User: How can a minibinder cover a site that mixes exposed hydrophobic side chains, charged residues and a glycine-tipped tail? The target is the bacterial molybdopterin synthase sulfur carrier subunit.

Target sequence: MPNKLKIQYFALLREQRGLDEETVETKAATAEQLYEELVQKHGFGLPTSSLKVAVNDDFADWNAPLNDGDNVVFIPPVAGG

Starting binder, 77 residues: SNISKGEADRLLDRAKELVKKGEGDDEILAILSRAMREAKDDDELAAHVEEHIRRNFGAMADLTVHIFRLYLRKFRQ

Predicted starting complex, target first:
């Protein structure tokens, strides 16, 4: 069963996606798999090496498992680069 | 807390200048981490820090507040 996740975007990712947040259905098992799926769909330019990820308001590893109903935030650099 | 609201403002103004320059992400994060450590046991100071960021960081305010809150949550665990 795919998970239904809420994703929140900031800064360059918000600009590239065109949304502050969205709900997606996905079979991605980890934050990294989710981000790679979103890169394929939307063409995000930032690699995971330049980001941090938070799941349910806690910093998480990129291999952290995702569960139905999770809130996921991809955190780009504050300085913008 | 160990610092006043005015001292917190000066610390955050340094971060704001770095954000405006588009440089020094690691120094910005260090400043936010220090602001968190000063505010972790002082809800009034934490609220003041967030308000300062919202008023002064422009387009980066939402991201910056989010990071500050994540630091607070991690420390309180």
């Amino acid at each position: 069963m795919p998970n239904k996740l809420k994703i929140q975007y900031f800064a360059l990712l918000r600009e590239q996606r065109g949304l502050d947040e969205e709900t997606v259905e996905t079979k991605a098992a980890t934050a990294e798999q989710l981000y790679e799926e979103l890169v394929q769909k939307h063409g995000f330019g930032l690699p995971t090496s330049s980001l941090k990820v938070a799941v349910n308001d806690d910093f998480a590893d990129w291999n952290a498992p995702l569960n139905d109903g999770d809130n996921v935030v991809f955190i780009p650099p504050v300085a913008g680069g | 807390s160990n610092i006043s609201k005015g001292e917190a403002d000066r610390l955050l103004d340094r971060a704001k200048e770095l954000v405006k320059k588009g440089e020094g992400d690691d120094e910005i994060l260090a400043i936010l981490s220090r602001a968190m450590r000063e505010a972790k046991d002082d809800d009034e100071l934490a609220a003041h820090v967030e308000e300062h960021i919202r008023r002064n960081f422009g387009a980066m305010a939402d991201l910056t507040v989010h990071i500050f809150r994540l630091y607070l949550r991690k420390f309180r665990q």

Expert: It has to bury the greasy patches while leaving polar groups a partner or access to water. Here binder helix 4 lies across target F10, F59, V73 and I75, while helix 2 meets the target's tail, from P77 to A79. Every structure and binding outcome discussed here is computed, not measured.

User: In what direction, if any, would binding move with three binder replacements: V to I at position 19, E to D at 23 and I to T at 67?

Expert: Sharply downward, by prediction, so the starting design remains the current lead. Binder V19 and E23 only graze target V78 and A79, respectively, while I67 rests against target I75. The variant has no reliable placement on the target. A smaller, polar threonine may suit I75 poorly, but the replacements cannot be separated.

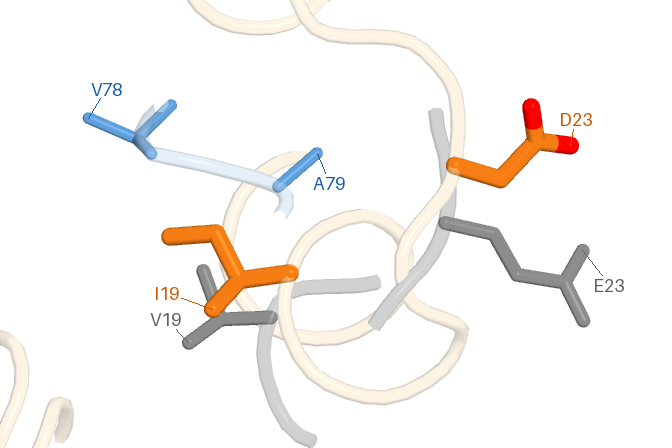
V to I at position 19 and E to D at 23 near target V78 and A79, with old side chains gray, new ones orange and target residues blue. The close-ups each come from a single predicted structure, whose polar contacts are dashed; the text counts only contacts that most of the models share.

User: With H to F at position 66, would the complex be more or less stable?

Expert: More stable in the prediction, and this variant becomes the current lead. On helix 4, H66 lies against target F10 and V73. Phenylalanine keeps both and also reaches target I75. This hydrophobic patch probably prefers a nonpolar side chain to histidine's polar ring.

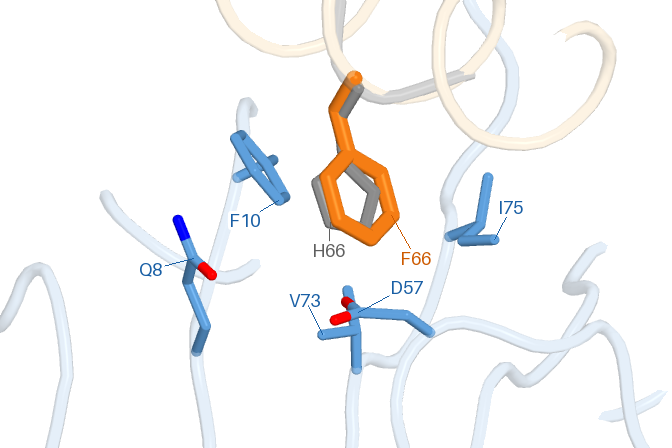
H to F at position 66, with target F10, V73 and I75.

User: What's the binding verdict on D to Y at position 62?

Expert: Unfavorable, with much weaker binding predicted. Binder D62, on helix 4, touches target F10 and forms a salt bridge with target R14. Tyrosine keeps only the F10 contact. The lost bridge need not be the cause, since a bulky, rigid ring may itself fit badly here.

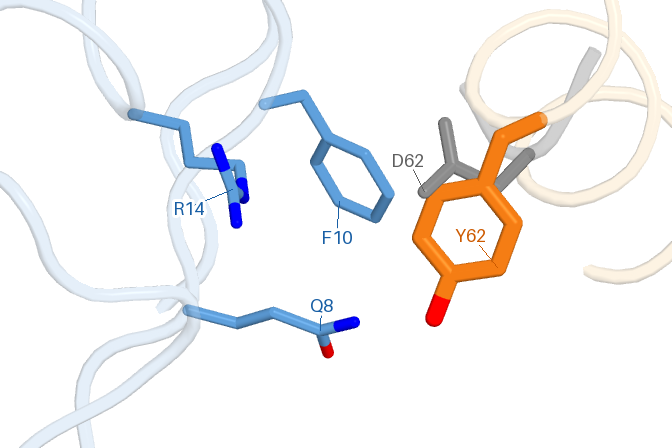
D to Y at position 62, with target Q8, F10 and R14.

User: What is expected of V to T at position 19, I to K at 28 and F to Y at 66, relative to the current lead?

Expert: Binding is expected to be severely impaired. Binder T19 still only brushes the tail, and K28 on helix 2 meets target V78 and A79 as isoleucine does. Y66 gains a hydrogen bond to target D57 but loses I75, and binder M60 loses target G81. Added charge and polarity against nonpolar surfaces may be the cost, though no single replacement can be blamed.

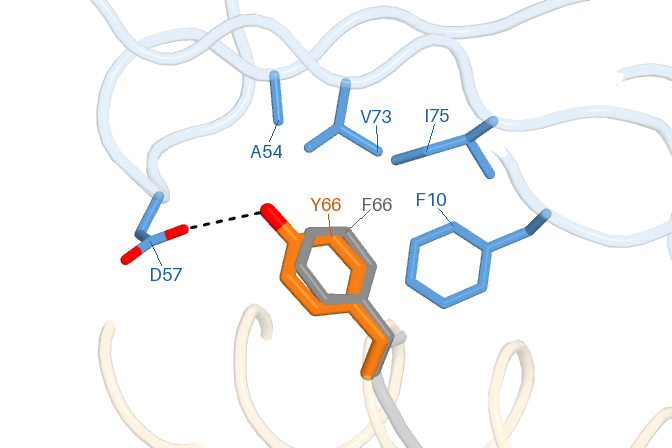
F to Y at position 66, with target F10, D57, V73 and I75.

User: Suppose E to Q at position 23, D to M at 62 and L to S at 63 were present. Would this be a poorer binder?

Expert: Yes, a far poorer one by prediction. In the current lead, loop residue E23 skims target A79, D62 pairs with target R14, and L63 nestles among target F10, P76 and V78. The variant's contacts are too uncertain to read. Small, polar serine could leave that hydrophobic space unfilled, but its effect is not isolated.

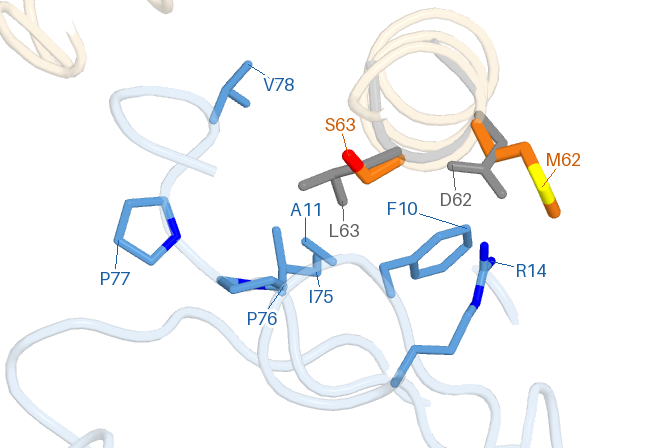
L to S at position 63 and D to M at 62, laid onto the current lead's pose near target F10, R14, P76 and V78.

User: Would V to T at position 19 with F to L at 66 tighten or loosen the grip?

Expert: Loosen it, as modelled. Binder position 19, on helix 1, stays marginal. L66 holds target F10 but gives up V73 and I75, and binder M60 again loses target G81. Thinner packing might contribute, but so might threonine, which could disturb the binder's own fold.

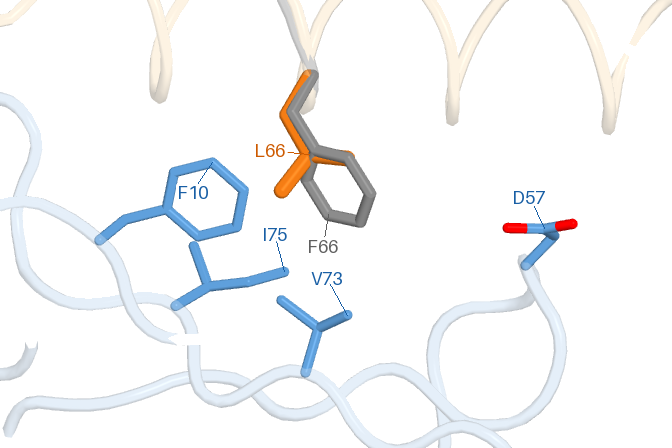
F to L at position 66, with target F10, V73 and I75.

User: Which way, if any, would L to V at position 29 and L to I at 63 move binding?

Expert: Downward, the prediction says. Binder L29 on helix 2 leans on target K52, whereas the shorter valine finds no lasting partner. I63 keeps target F10 and P76 but loses V78. Both replacements are still hydrophobic, which suggests that reach and shape matter at one or both positions.

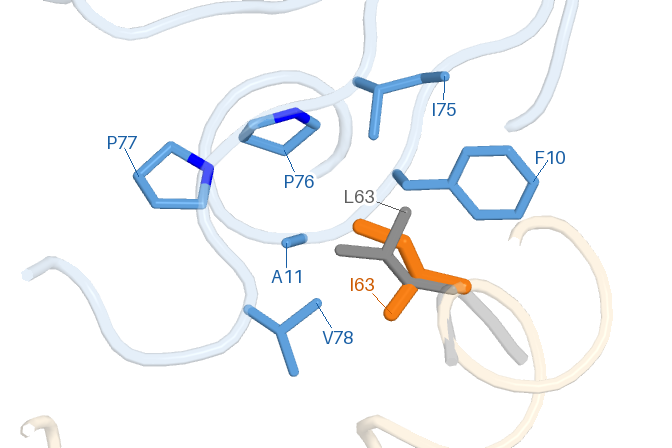
L to I at position 63, with target F10, P76 and V78.

User: If M to K at position 60 and F to V at 66 went in, would the complex be more or less stable?

Expert: Less stable, as computed. On helix 4, M60 sits against target A11, V78 and G81, while lysine instead hydrogen bonds to the backbone of target V78 and G80. V66 retains only target F10, although binder L63 picks up target I75. The new bonds apparently do not repay the combined changes in packing.

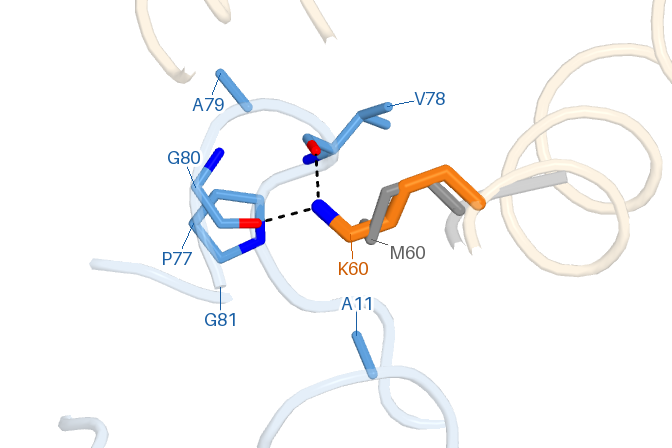
M to K at position 60, with target A11, V78, G80 and G81.

User: What's the verdict on D to E at position 62 with Y to E at 71?

Expert: Unfavorable, with weaker binding predicted. Binder E62 preserves both the contact with target F10 and the bridge to R14, and binder D25 gains packing against target A79. On helix 4, however, Y71 lies against target F59, which glutamate hardly reaches. That loss seems the likelier cause.

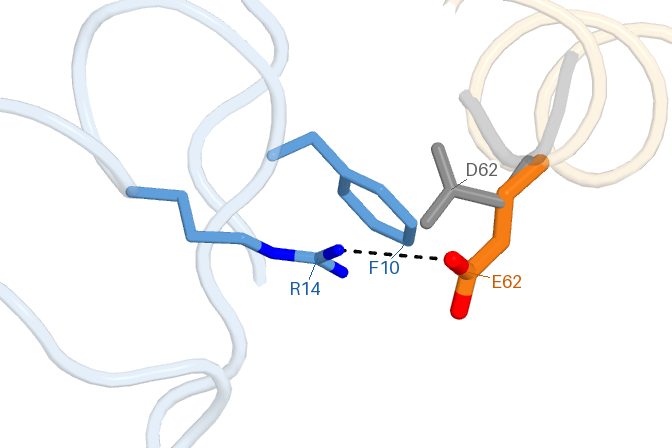
D to E at position 62, with target F10 and R14.

User: Report the expected outcome of Y to D at position 71 alone.

Expert: Predicted binding is impaired relative to the current lead. Aspartate, like glutamate, makes only glancing contact with target F59. With this replacement isolated, the inference is firmer: a small acid is a poor substitute for an aromatic ring beside that phenylalanine.

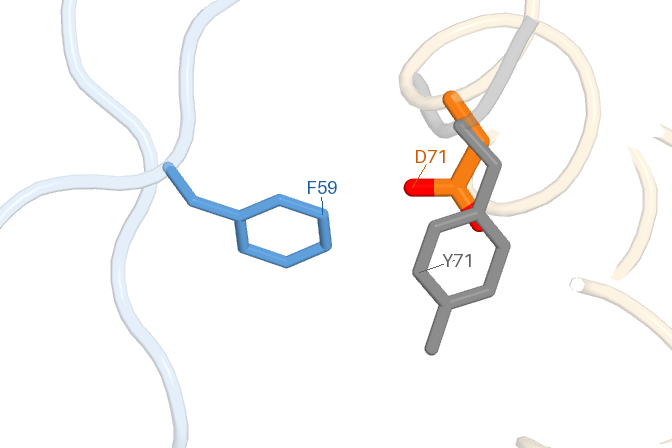
Y to D at position 71, with target F59.

User: Suppose the binder had G to A at position 22, D to H at 62 and Y to W at 71. Would it be poorer?

Expert: Yes, much poorer in the prediction. In the current lead, loop residue G22 grazes target A79 and G80, D62 meets target F10 and R14, and Y71 covers target F59. No dependable arrangement emerges for the variant, so contacts cannot explain the drop. A ring at 62 is one suspect, given the tyrosine result.

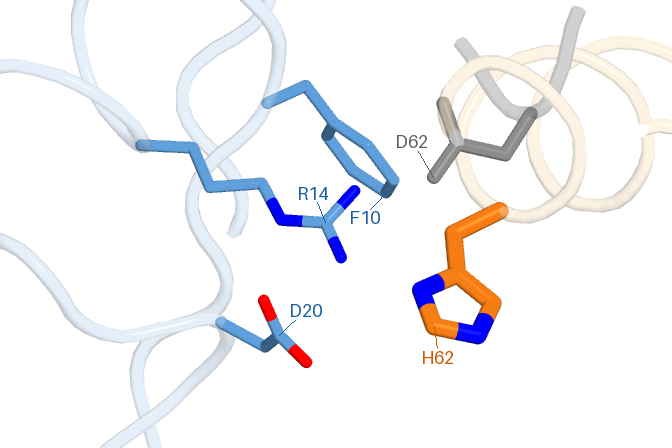
D to H at position 62, with target F10, R14 and D20.

User: Would K to L at position 16 with D to N at 25 tighten or loosen the grip?

Expert: Tighten it, by prediction, and both join F66 in the current lead. Position 16 on helix 1 has no persistent target contact either way. On helix 2, N25 keeps the packing against target P77 and the hydrogen bond to the V78 backbone, but loses the one to A79. These contacts do not account for the gain.

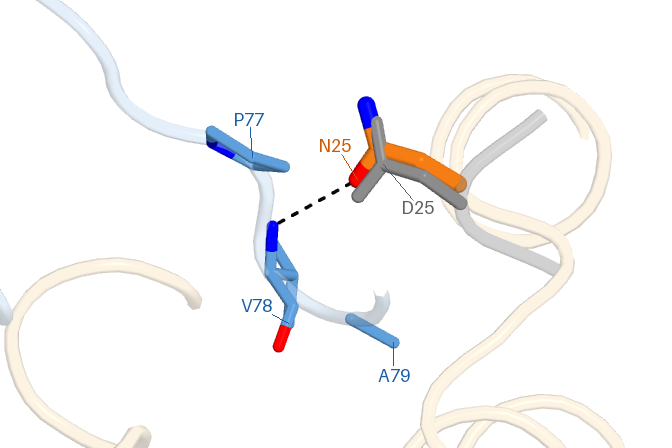
D to N at position 25, with target P77, V78 and A79.

User: In what direction would E to F at position 17 and N to D at 25 move binding?

Expert: Predicted binding stays about where it is, so neither is kept. Position 17 on helix 1 remains off the interface, and D25 restores the hydrogen bond to the backbone of target A79. Either residue seems acceptable at 25. That hints that binder L16 matters in the previous gain, though F17 clouds the comparison.

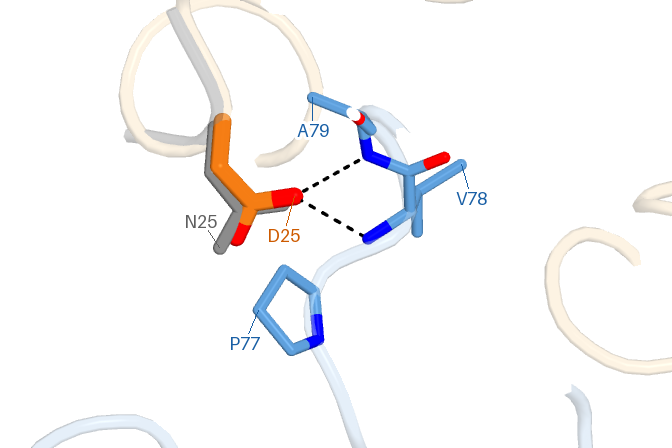
N to D at position 25, with target P77, V78 and A79.

User: With M to G at position 36, E to S at 44 and R to H at 73, would the complex be more or less stable?

Expert: More stable, as modelled, and all three enter the current lead. Positions 36 and 44, on helices 2 and 3, have no consistent target partner before or after. On helix 4, R73 rests on target D57 and forms a salt bridge with D58, whereas histidine simply hydrogen bonds to D58. The contacts offer no clear reason for the gain, and no one replacement can take the credit.

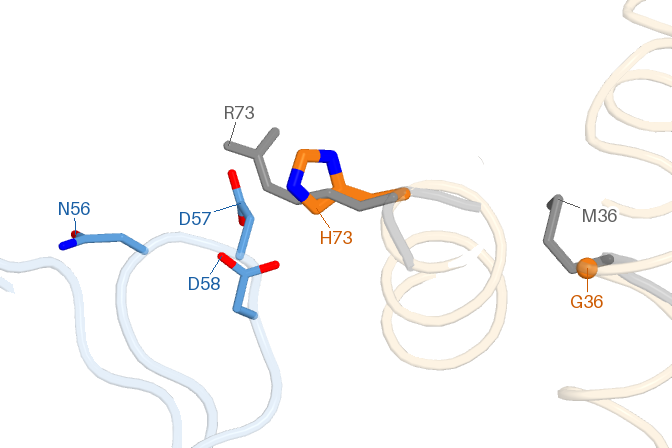
R to H at position 73 and M to G at 36, with target N56, D57 and D58.

User: What's the verdict on D to M at position 62 alone?

Expert: Indifferent, with no real change predicted, so D62 stays. Methionine keeps the contact with target F10 and gives up the bridge to R14. The bridge therefore looks dispensable, at least in this background, and a flexible chain may fit where tyrosine's ring does not.

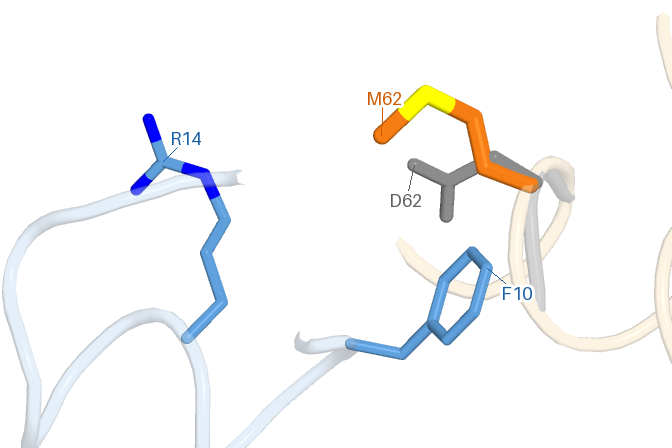
D to M at position 62, with target F10 and R14.

User: What is expected of F to A at position 66?

Expert: Binding is expected to be comparable to the current lead, which keeps F66. Alanine touches target F10 but loses V73 and I75. Meanwhile binder L70 reaches target I75, binder H73 settles against target D57, and binder G24 forms a backbone hydrogen bond with target G80. These gains may compensate. The leucine and valine variants carry other replacements and an earlier background, so they do not prove that a ring is required.

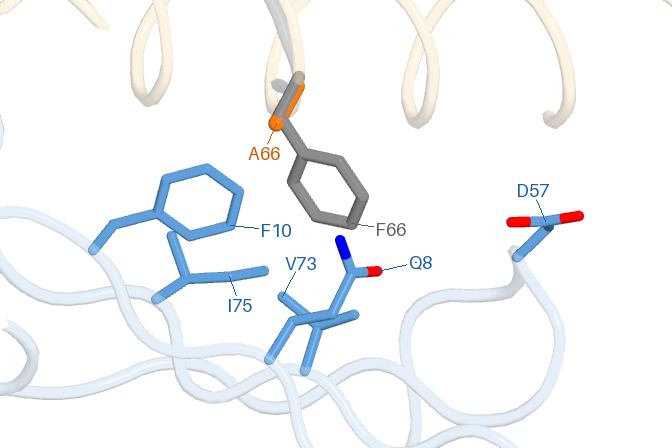
F to A at position 66, with target F10, V73 and I75.

User: Which design comes out best overall, and what does this target want?

Expert: The best carries K to L at position 16, D to N at 25, M to G at 36, E to S at 44, H to F at 66 and R to H at 73. It is predicted to bind far better than the start, with a confidently modelled interface.

Final sequence: SNISKGEADRLLDRALELVKKGEGNDEILAILSRAGREAKDDDSLAAHVEEHIRRNFGAMADLTVFIFRLYLHKFRQ

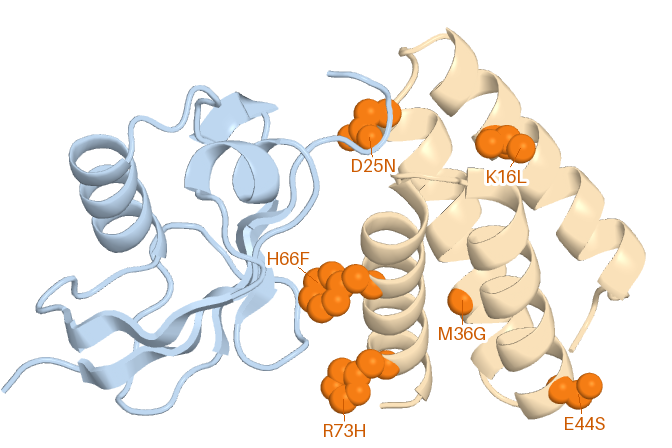
The whole final complex, with the target pale blue, the binder pale orange and side chains that differ from the start as orange spheres.

The predictions favor a largely hydrophobic face on binder helix 4: M60 against target A11, L63 among target F10, P76 and V78, I67 on target I75, and L70 and an aromatic Y71 on target F59. Binder position 66 does better with phenylalanine than histidine, though alanine serves in the final background. At the edges, binder position 62 accepts aspartate or methionine, and H73 offers target D58 a hydrogen bond. Helix 2 adds nonpolar I28 against the target's tail, L29 against target K52, and asparagine or aspartate at 25 to bond with the tail's backbone.

The predictions argue most directly against tyrosine at binder position 62 and an acid at 71. More tentatively, since these come only in combinations, they disfavor lysine at 28 or 60, small polar residues at 63 or 67, tyrosine at 66, and beta-branched substitutes for leucine at 29 or 63.